Researcher: The target is a Streptomyces transcriptional regulator of the HxlR family: MAKGSTMTRGRARDTEVCGVTAAIAVIDGKWKTALLWLLESGPHRPAELRRRLPGLSEKVLTQALREMAEDGLVHREVYDVLPLKTEYSLTDVGRELSELLGPVSDWGHRRLERLSGDRVAP

The starting nanobody is: QVQLVESGGGLVQSGDSLRLSCTASGRISDFFYIGWYRQAPGKRRELVADIIKGAEPYYADSVKGRFTISRDNTKDTVYLQMNSLKPEDTAVYYCNAIKRPFGPSYWGKGTQVTVSS

Modelled complex:
């Protein structure tokens, strides 16, 4: 395969054998699915993302957004205005992945319901 | 399927107040996300205010301090109180609701707000 994709390459991983594993690797961690979901509503500045996700530190947000950008899920736009304005938005690839998470979310919610029922008799 | 119906729009003068209502056909207490969006002619639809379950209400900078989002679960209705209205607030206002993250998004048909100078 041509390797001219280093400018758009995702992070190197031991996931190249399985597409599902490769997909999970780009959204792994506590915050990336939440960030995908928030960005569905439009571009956000980092401070806005933090206000909307309680408990998300600036350091963790910065790292997550950097990784998501490296994986091609989000686009970082810098406006040359004062004060300096940076916004993140979903790429077409990021939006595609976000849409595919709908059925996964439905499955996960059904699992949570089953687990709640299993805890009825402590 | 959930249906959302907005109401309370109209023609008002700069400085006036309006209260928009969004009534759901289902229980709004079950929704993870409820938001108000607006779209002015020739512009993209933009977020105005929303409520994510477990978080404080969020407001776009352009409306912060003037608009207040709230809900009444007994009436399955979400409100947008709009004070100190400006001509720049002129738009069609849409209610949006999502039962859970990544689930289907439900939209109302919108209500027109026109603010004259």

Modeller: All structures and outcomes here are computed predictions, with no binding measurements behind them.

Researcher: The nanobody's Asp50, in CDR2, forms a salt bridge with target Arg52. Is the D50S mutant a stronger or weaker binder than the starting design?

Modeller: Weaker, by prediction, so the starting design remains the current lead. Ser50 hydrogen-bonds to target Arg52, but a neutral hydroxyl probably cannot replace the attraction of a carboxylate.

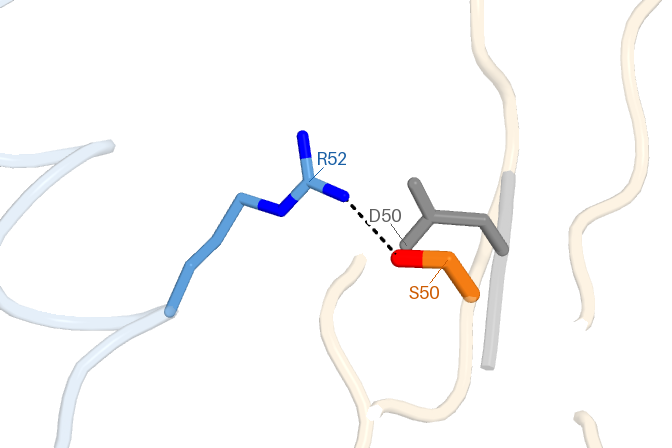
D50S beside target Arg52, with the old side chain gray, the new one orange and target residues blue. Only one of the repeated predictions is pictured each time, with dashes for its possible hydrogen bonds; a bond that most other predictions lack is treated as absent in the text.

Researcher: D50E lengthens that acid, while F102L replaces a CDR3 ring lying against target Thr33, Trp37, Ser98 and Leu101. Is binding tighter, looser or the same?

Modeller: Far looser, as modelled. The mutant has no reliable placement on the target, so contacts cannot tell us which mutation is responsible.

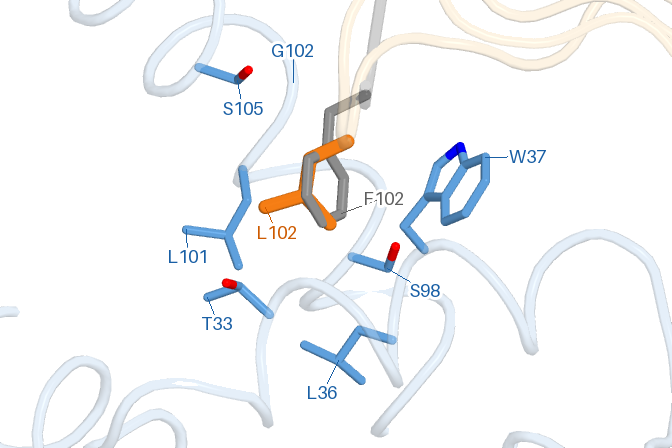
F102L among target Thr33, Leu36, Trp37, Ser98 and Leu101.

Researcher: Now F102L comes with I52L, in CDR2, where Ile52 touches target Trp37 and Arg52. Is this a stronger binder than the current lead?

Modeller: No, it is predicted to be much weaker, again with an uncertain position. Suspicion falls on the shared F102L, since leucine lacks phenylalanine's broad, flat face, but neither mutant isolates it.

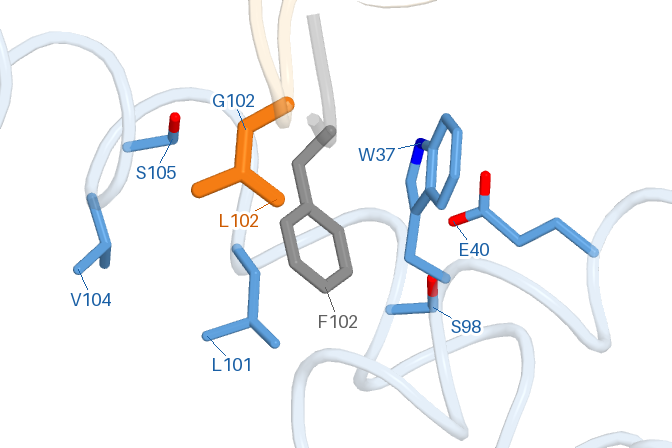
F102L, laid onto the earlier pose, near target Trp37, Glu40, Ser98 and Leu101.

Researcher: The nanobody's Tyr33, in CDR1, rests on target Trp37, as does its Phe102. How does Y33H with F102I compare with the current lead?

Modeller: It probably underperforms by a wide margin, and no trustworthy complex emerges. Both mutations shrink side chains around that tryptophan, which may leave it poorly covered.

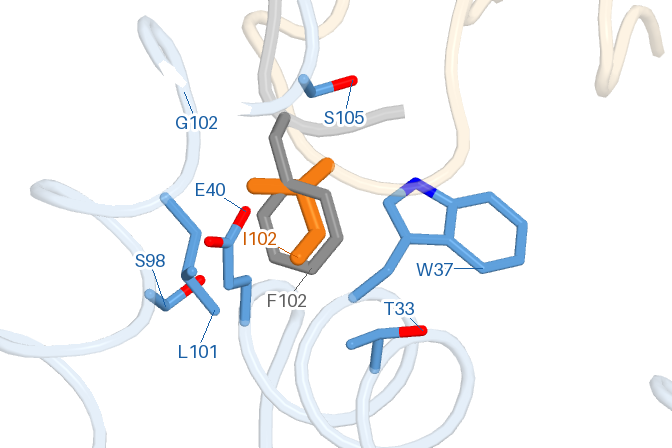
F102I with target Thr33, Trp37, Glu40, Ser98 and Leu101.

Researcher: Take I52W, Y58E and P101T together. In CDR2, Ile52 meets target Trp37 and Arg52, and Tyr58 meets target Glu48 and Arg52. In CDR3, Pro101 touches target Trp37 and makes a backbone hydrogen bond to target Ser105. True or false: this mutant binds less tightly.

Modeller: True, far less tightly in the prediction, which cannot settle on a binding mode. The added tryptophan might crowd the interface, or the glutamate might repel target Glu48, but the three effects are inseparable.

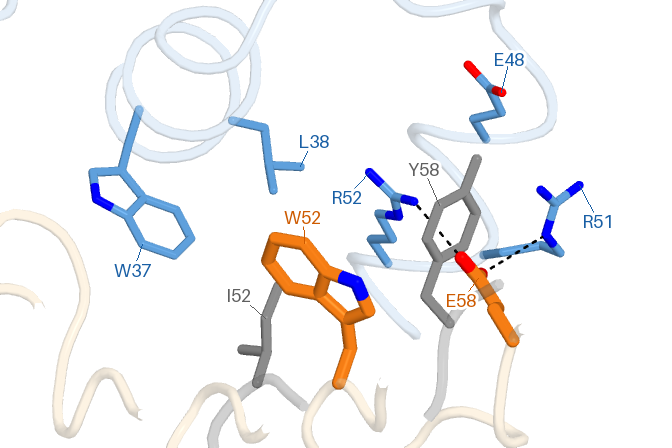
I52W and Y58E near target Trp37, Leu38, Glu48, Arg51 and Arg52.

Researcher: P101F alone replaces that proline beside target Trp37. Is it beneficial, detrimental or neutral?

Modeller: Detrimental, as computed. Phe101 keeps the proline's contacts and also reaches target Thr33 and Ala34, so the contacts do not explain the decline. Proline's rigidity may help shape the loop.

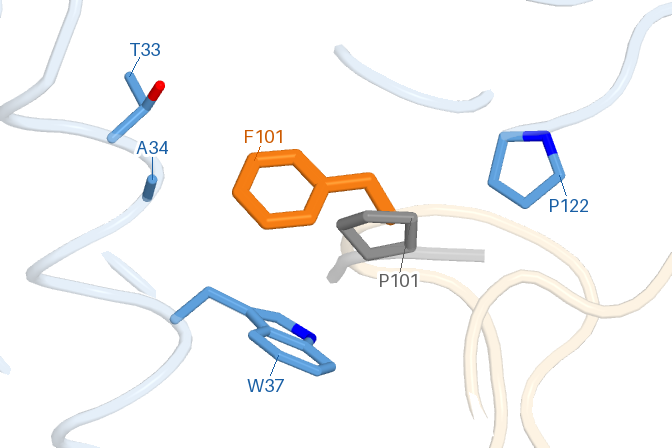
P101F with target Thr33, Ala34 and Trp37.

Researcher: Y58Q removes the ring against target Glu48 and Arg52, and I98L changes a CDR3 residue that only grazes target Trp37. Stronger or weaker than the current lead?

Modeller: Weaker, the model predicts. Leu98 now rests against target Trp37, but Gln58 keeps only target Arg52, and framework Asp61 loses its salt bridge to target Arg45. Losing the ring may outweigh the new packing.

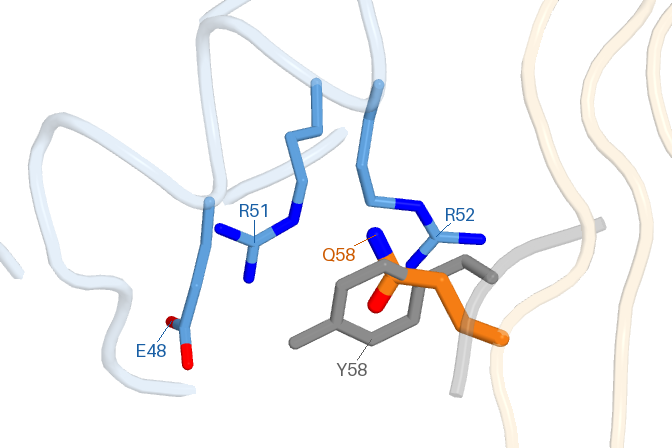
Y58Q near target Glu48, Arg51 and Arg52.

Researcher: D50G removes the side chain that pairs with target Arg52. What is the verdict: tighter, looser or the same?

Modeller: Much looser is the prediction, with no dependable placement. Glycine offers the arginine no charge and may also make the backbone too flexible.

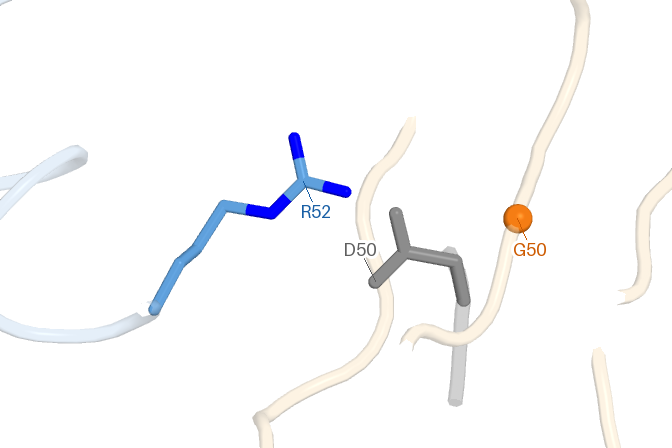
D50G beside target Arg52.

Researcher: D50T puts threonine in place of the same salt-bridging aspartate. Is that a stronger binder?

Modeller: No, it is expected to be far weaker, and its position is unresolved. Serine, glycine and threonine all lack the negative charge, which suggests that the charge matters.

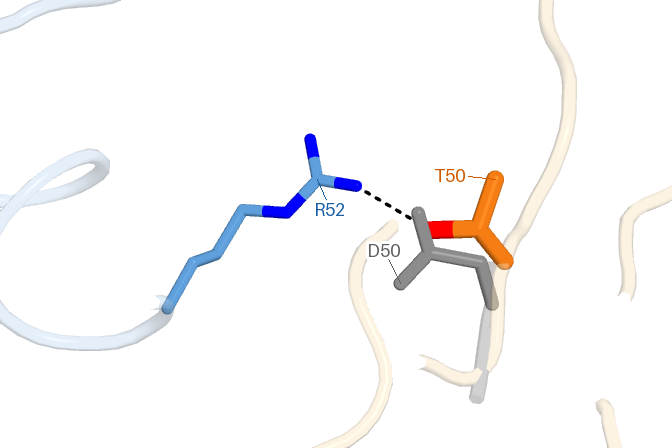
D50T beside target Arg52.

Researcher: D50E lengthens the acid facing target Arg52, and I98Q puts an amide where isoleucine skims target Trp37. How does this pair compare with the current lead?

Modeller: It probably outperforms it, and both mutations carry forward. Glu50 keeps the salt bridge, and Gln98 hydrogen-bonds to target Trp37. The nanobody's Tyr58, Arg100 and Phe102 gain contacts with target Arg51, Asp106 and Glu40, respectively, while its Asp61 loses both the bridge to target Arg45 and an unfavorable approach to target Glu48. A polar partner for the tryptophan plausibly helps, though neither mutation can take sole credit.

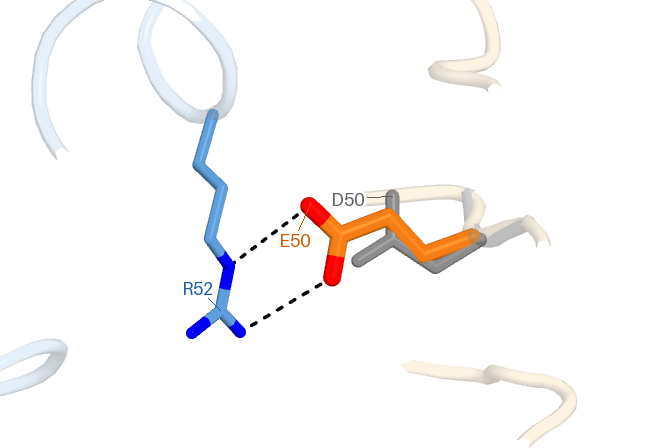
D50E beside target Arg52, with the old binder laid onto the new pose.

Researcher: I52V trims an isoleucine that, in the current lead, lies against target Trp37. True or false: the mutant binds less tightly.

Modeller: False; it is predicted to bind more tightly and becomes the current lead. Val52 touches the same tryptophan, so the contacts offer no explanation. The smaller branched side chain may simply fit more easily.

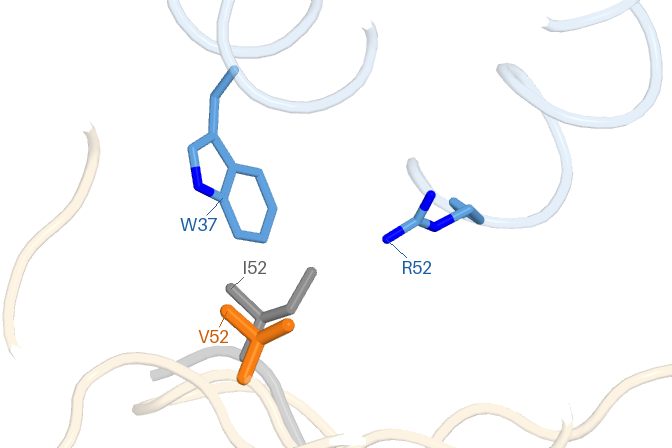
I52V near target Trp37 and Arg52.

Researcher: In CDR3, Arg100 forms a salt bridge with target Asp106 and touches target His109, while Phe102 sits among target Leu36, Trp37, Glu40, Ser98 and Leu101. Is R100F with F102Y beneficial, detrimental or neutral?

Modeller: Strongly detrimental in the model, and the nanobody shifts. Phe100 keeps target His109 but loses target Asp106. Tyr102 hydrogen-bonds to the target backbone at Thr33 and Trp37 but leaves target Leu36 and Glu40. The cost could come from the lost acid partner or from fitting a hydroxyl into a snug pocket.

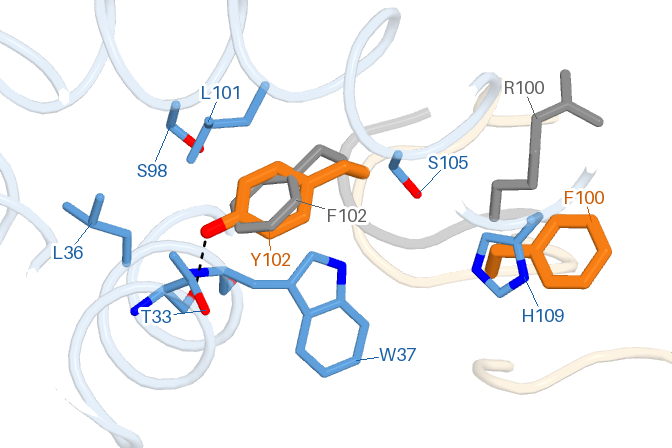
F102Y and R100F with target Thr33, Leu36, Trp37, Leu101 and His109.

Researcher: Y33R swaps the CDR1 tyrosine on target Trp37 for arginine. Stronger or weaker than the current lead?

Modeller: Far weaker, by prediction. Arg33 still touches the tryptophan, but framework Leu47 loses target Arg52, and the nanobody's Tyr58 loses target Arg51. The bulky guanidinium group may fit poorly here.

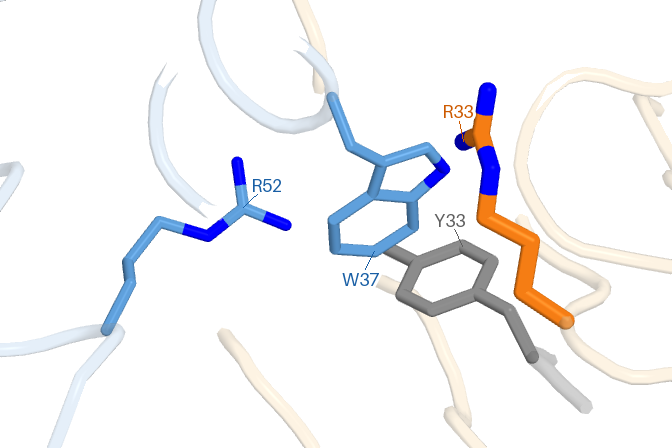
Y33R near target Trp37 and Arg52.

Researcher: Y33F removes only the hydroxyl from that tyrosine, and F102L replaces the ring between target Trp37 and Leu101. Tighter, looser or the same?

Modeller: Far looser, as computed, without a credible bound arrangement. Every mutant containing F102L fares badly, which points to the missing ring without clearing Y33F.

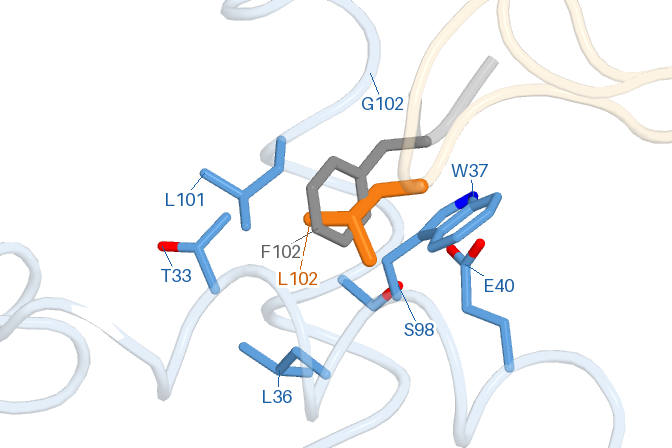
F102L, laid onto the earlier pose, among target Thr33, Leu36, Trp37, Glu40 and Leu101.

Researcher: Consider Y33K, E50D and R100Y. The nanobody's Tyr33 touches target Trp37, its Glu50 pairs with target Arg52, and its Arg100 meets target Asp106 and His109. Is this mutant a stronger binder?

Modeller: Yes, it is predicted to be stronger, and all three mutations enter the current lead. Lys33 lies against target Trp37, and Asp50 keeps the salt bridge. Tyr100 touches target Ser105, Asp106 and His109 and hydrogen-bonds to that aspartate, which a phenylalanine side chain cannot do. Framework Tyr37 reaches target Ser41, and the nanobody's Tyr58 hydrogen-bonds to target Glu48.

The contacts lost with Y33R disappear here too, so neither those losses nor positive charge fully explains that result. Lysine may fit better than arginine, or the other mutations may compensate for it.

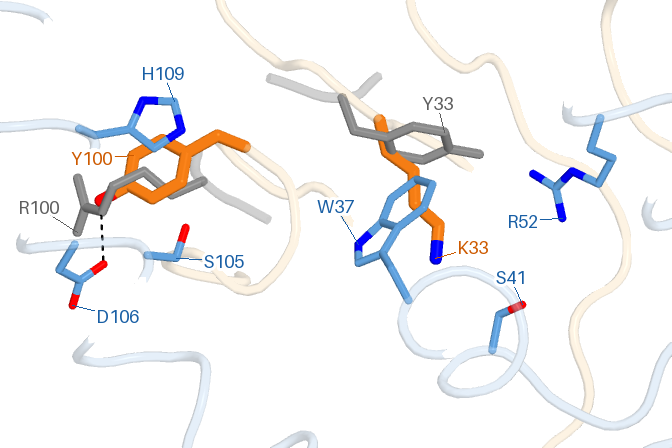
R100Y and Y33K with target Trp37, Ser41, Arg52, Ser105, Asp106 and His109.

Researcher: Phe32 in CDR1 and Val52 in CDR2 both contact target Trp37. How does F32Y with V52I compare with the current lead?

Modeller: It probably matches it, so neither mutation is kept. Both new side chains still meet the tryptophan. Given valine's earlier advantage, either the two effects offset each other or that preference depends on the neighbors.

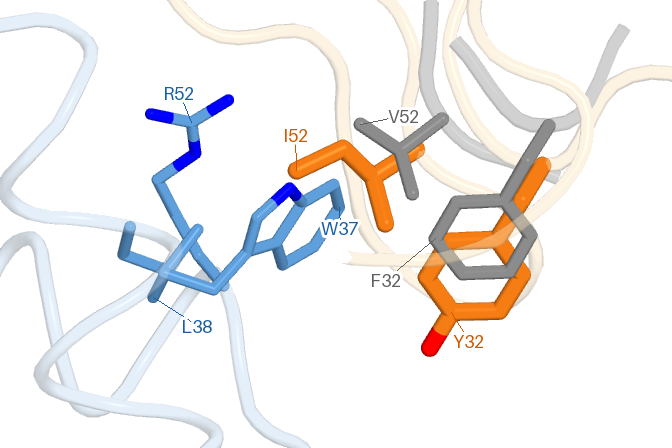
V52I and F32Y near target Trp37, Leu38 and Arg52.

Researcher: P101L, F102W and P104T all alter CDR3. Pro101 meets target Trp37 and Ser105, Phe102 fills the pocket by target Leu101, and Pro104 just brushes target Asp106. True or false: this mutant binds less tightly.

Modeller: True, predicted binding is far weaker. Leu101 adds target Ala34, Trp102 hydrogen-bonds to the backbone of target Thr33, and Thr104 stays peripheral. However, the nanobody's Tyr37 loses target Ser41, its Tyr100 loses target Ser105, and its Tyr58 loses the hydrogen bond to target Glu48. A larger ring in a loop missing two prolines may unsettle the wider interface.

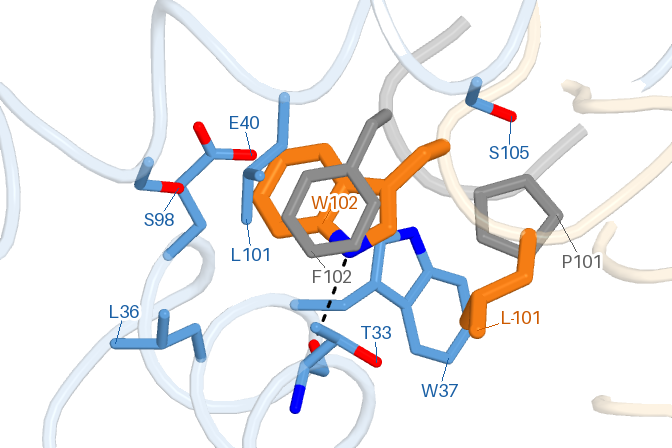
F102W and P101L with target Thr33, Leu36, Trp37, Glu40, Leu101 and Ser105.

Researcher: Which design is best overall?

Modeller: The current lead, which is predicted to be far better than the start. It carries Y33K, I52V, I98Q and R100Y, with position 50 back to aspartate: QVQLVESGGGLVQSGDSLRLSCTASGRISDFFKIGWYRQAPGKRRELVADIVKGAEPYYADSVKGRFTISRDNTKDTVYLQMNSLKPEDTAVYYCNAQKYPFGPSYWGKGTQVTVSS

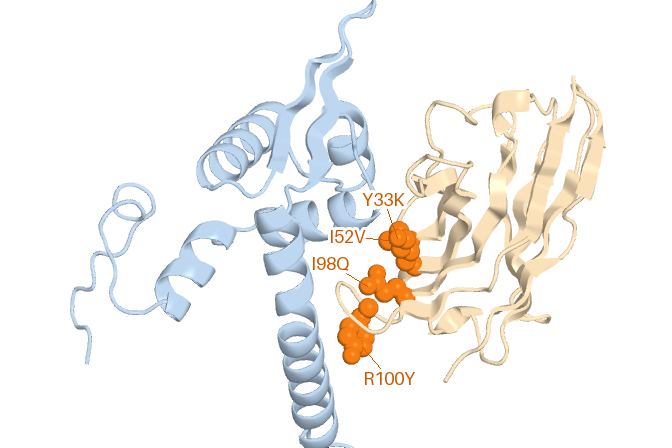
The final complex, with the target pale blue, the nanobody pale orange and side chains that differ from the start as orange spheres.

Researcher: What does this target want from a binder?

Modeller: The predictions favor surrounding target Trp37 with the nanobody's Phe32, Lys33, Val52 and Pro101, plus a hydrogen bond from its Gln98. They favor phenylalanine at 102 for the pocket beside that tryptophan, and either acid at 50 for target Arg52. Tyrosines at 58 and 100 combine packing with hydrogen bonds to target Glu48 and Asp106, respectively. Support for the choices at 58, 98, 100 and 102, and for lysine at 33, comes only from combined mutations.

The predictions argue against neutral residues at 50, arginine at 33, and replacing the nanobody's Tyr58, Pro101 or Phe102, even when the substitute makes new contacts.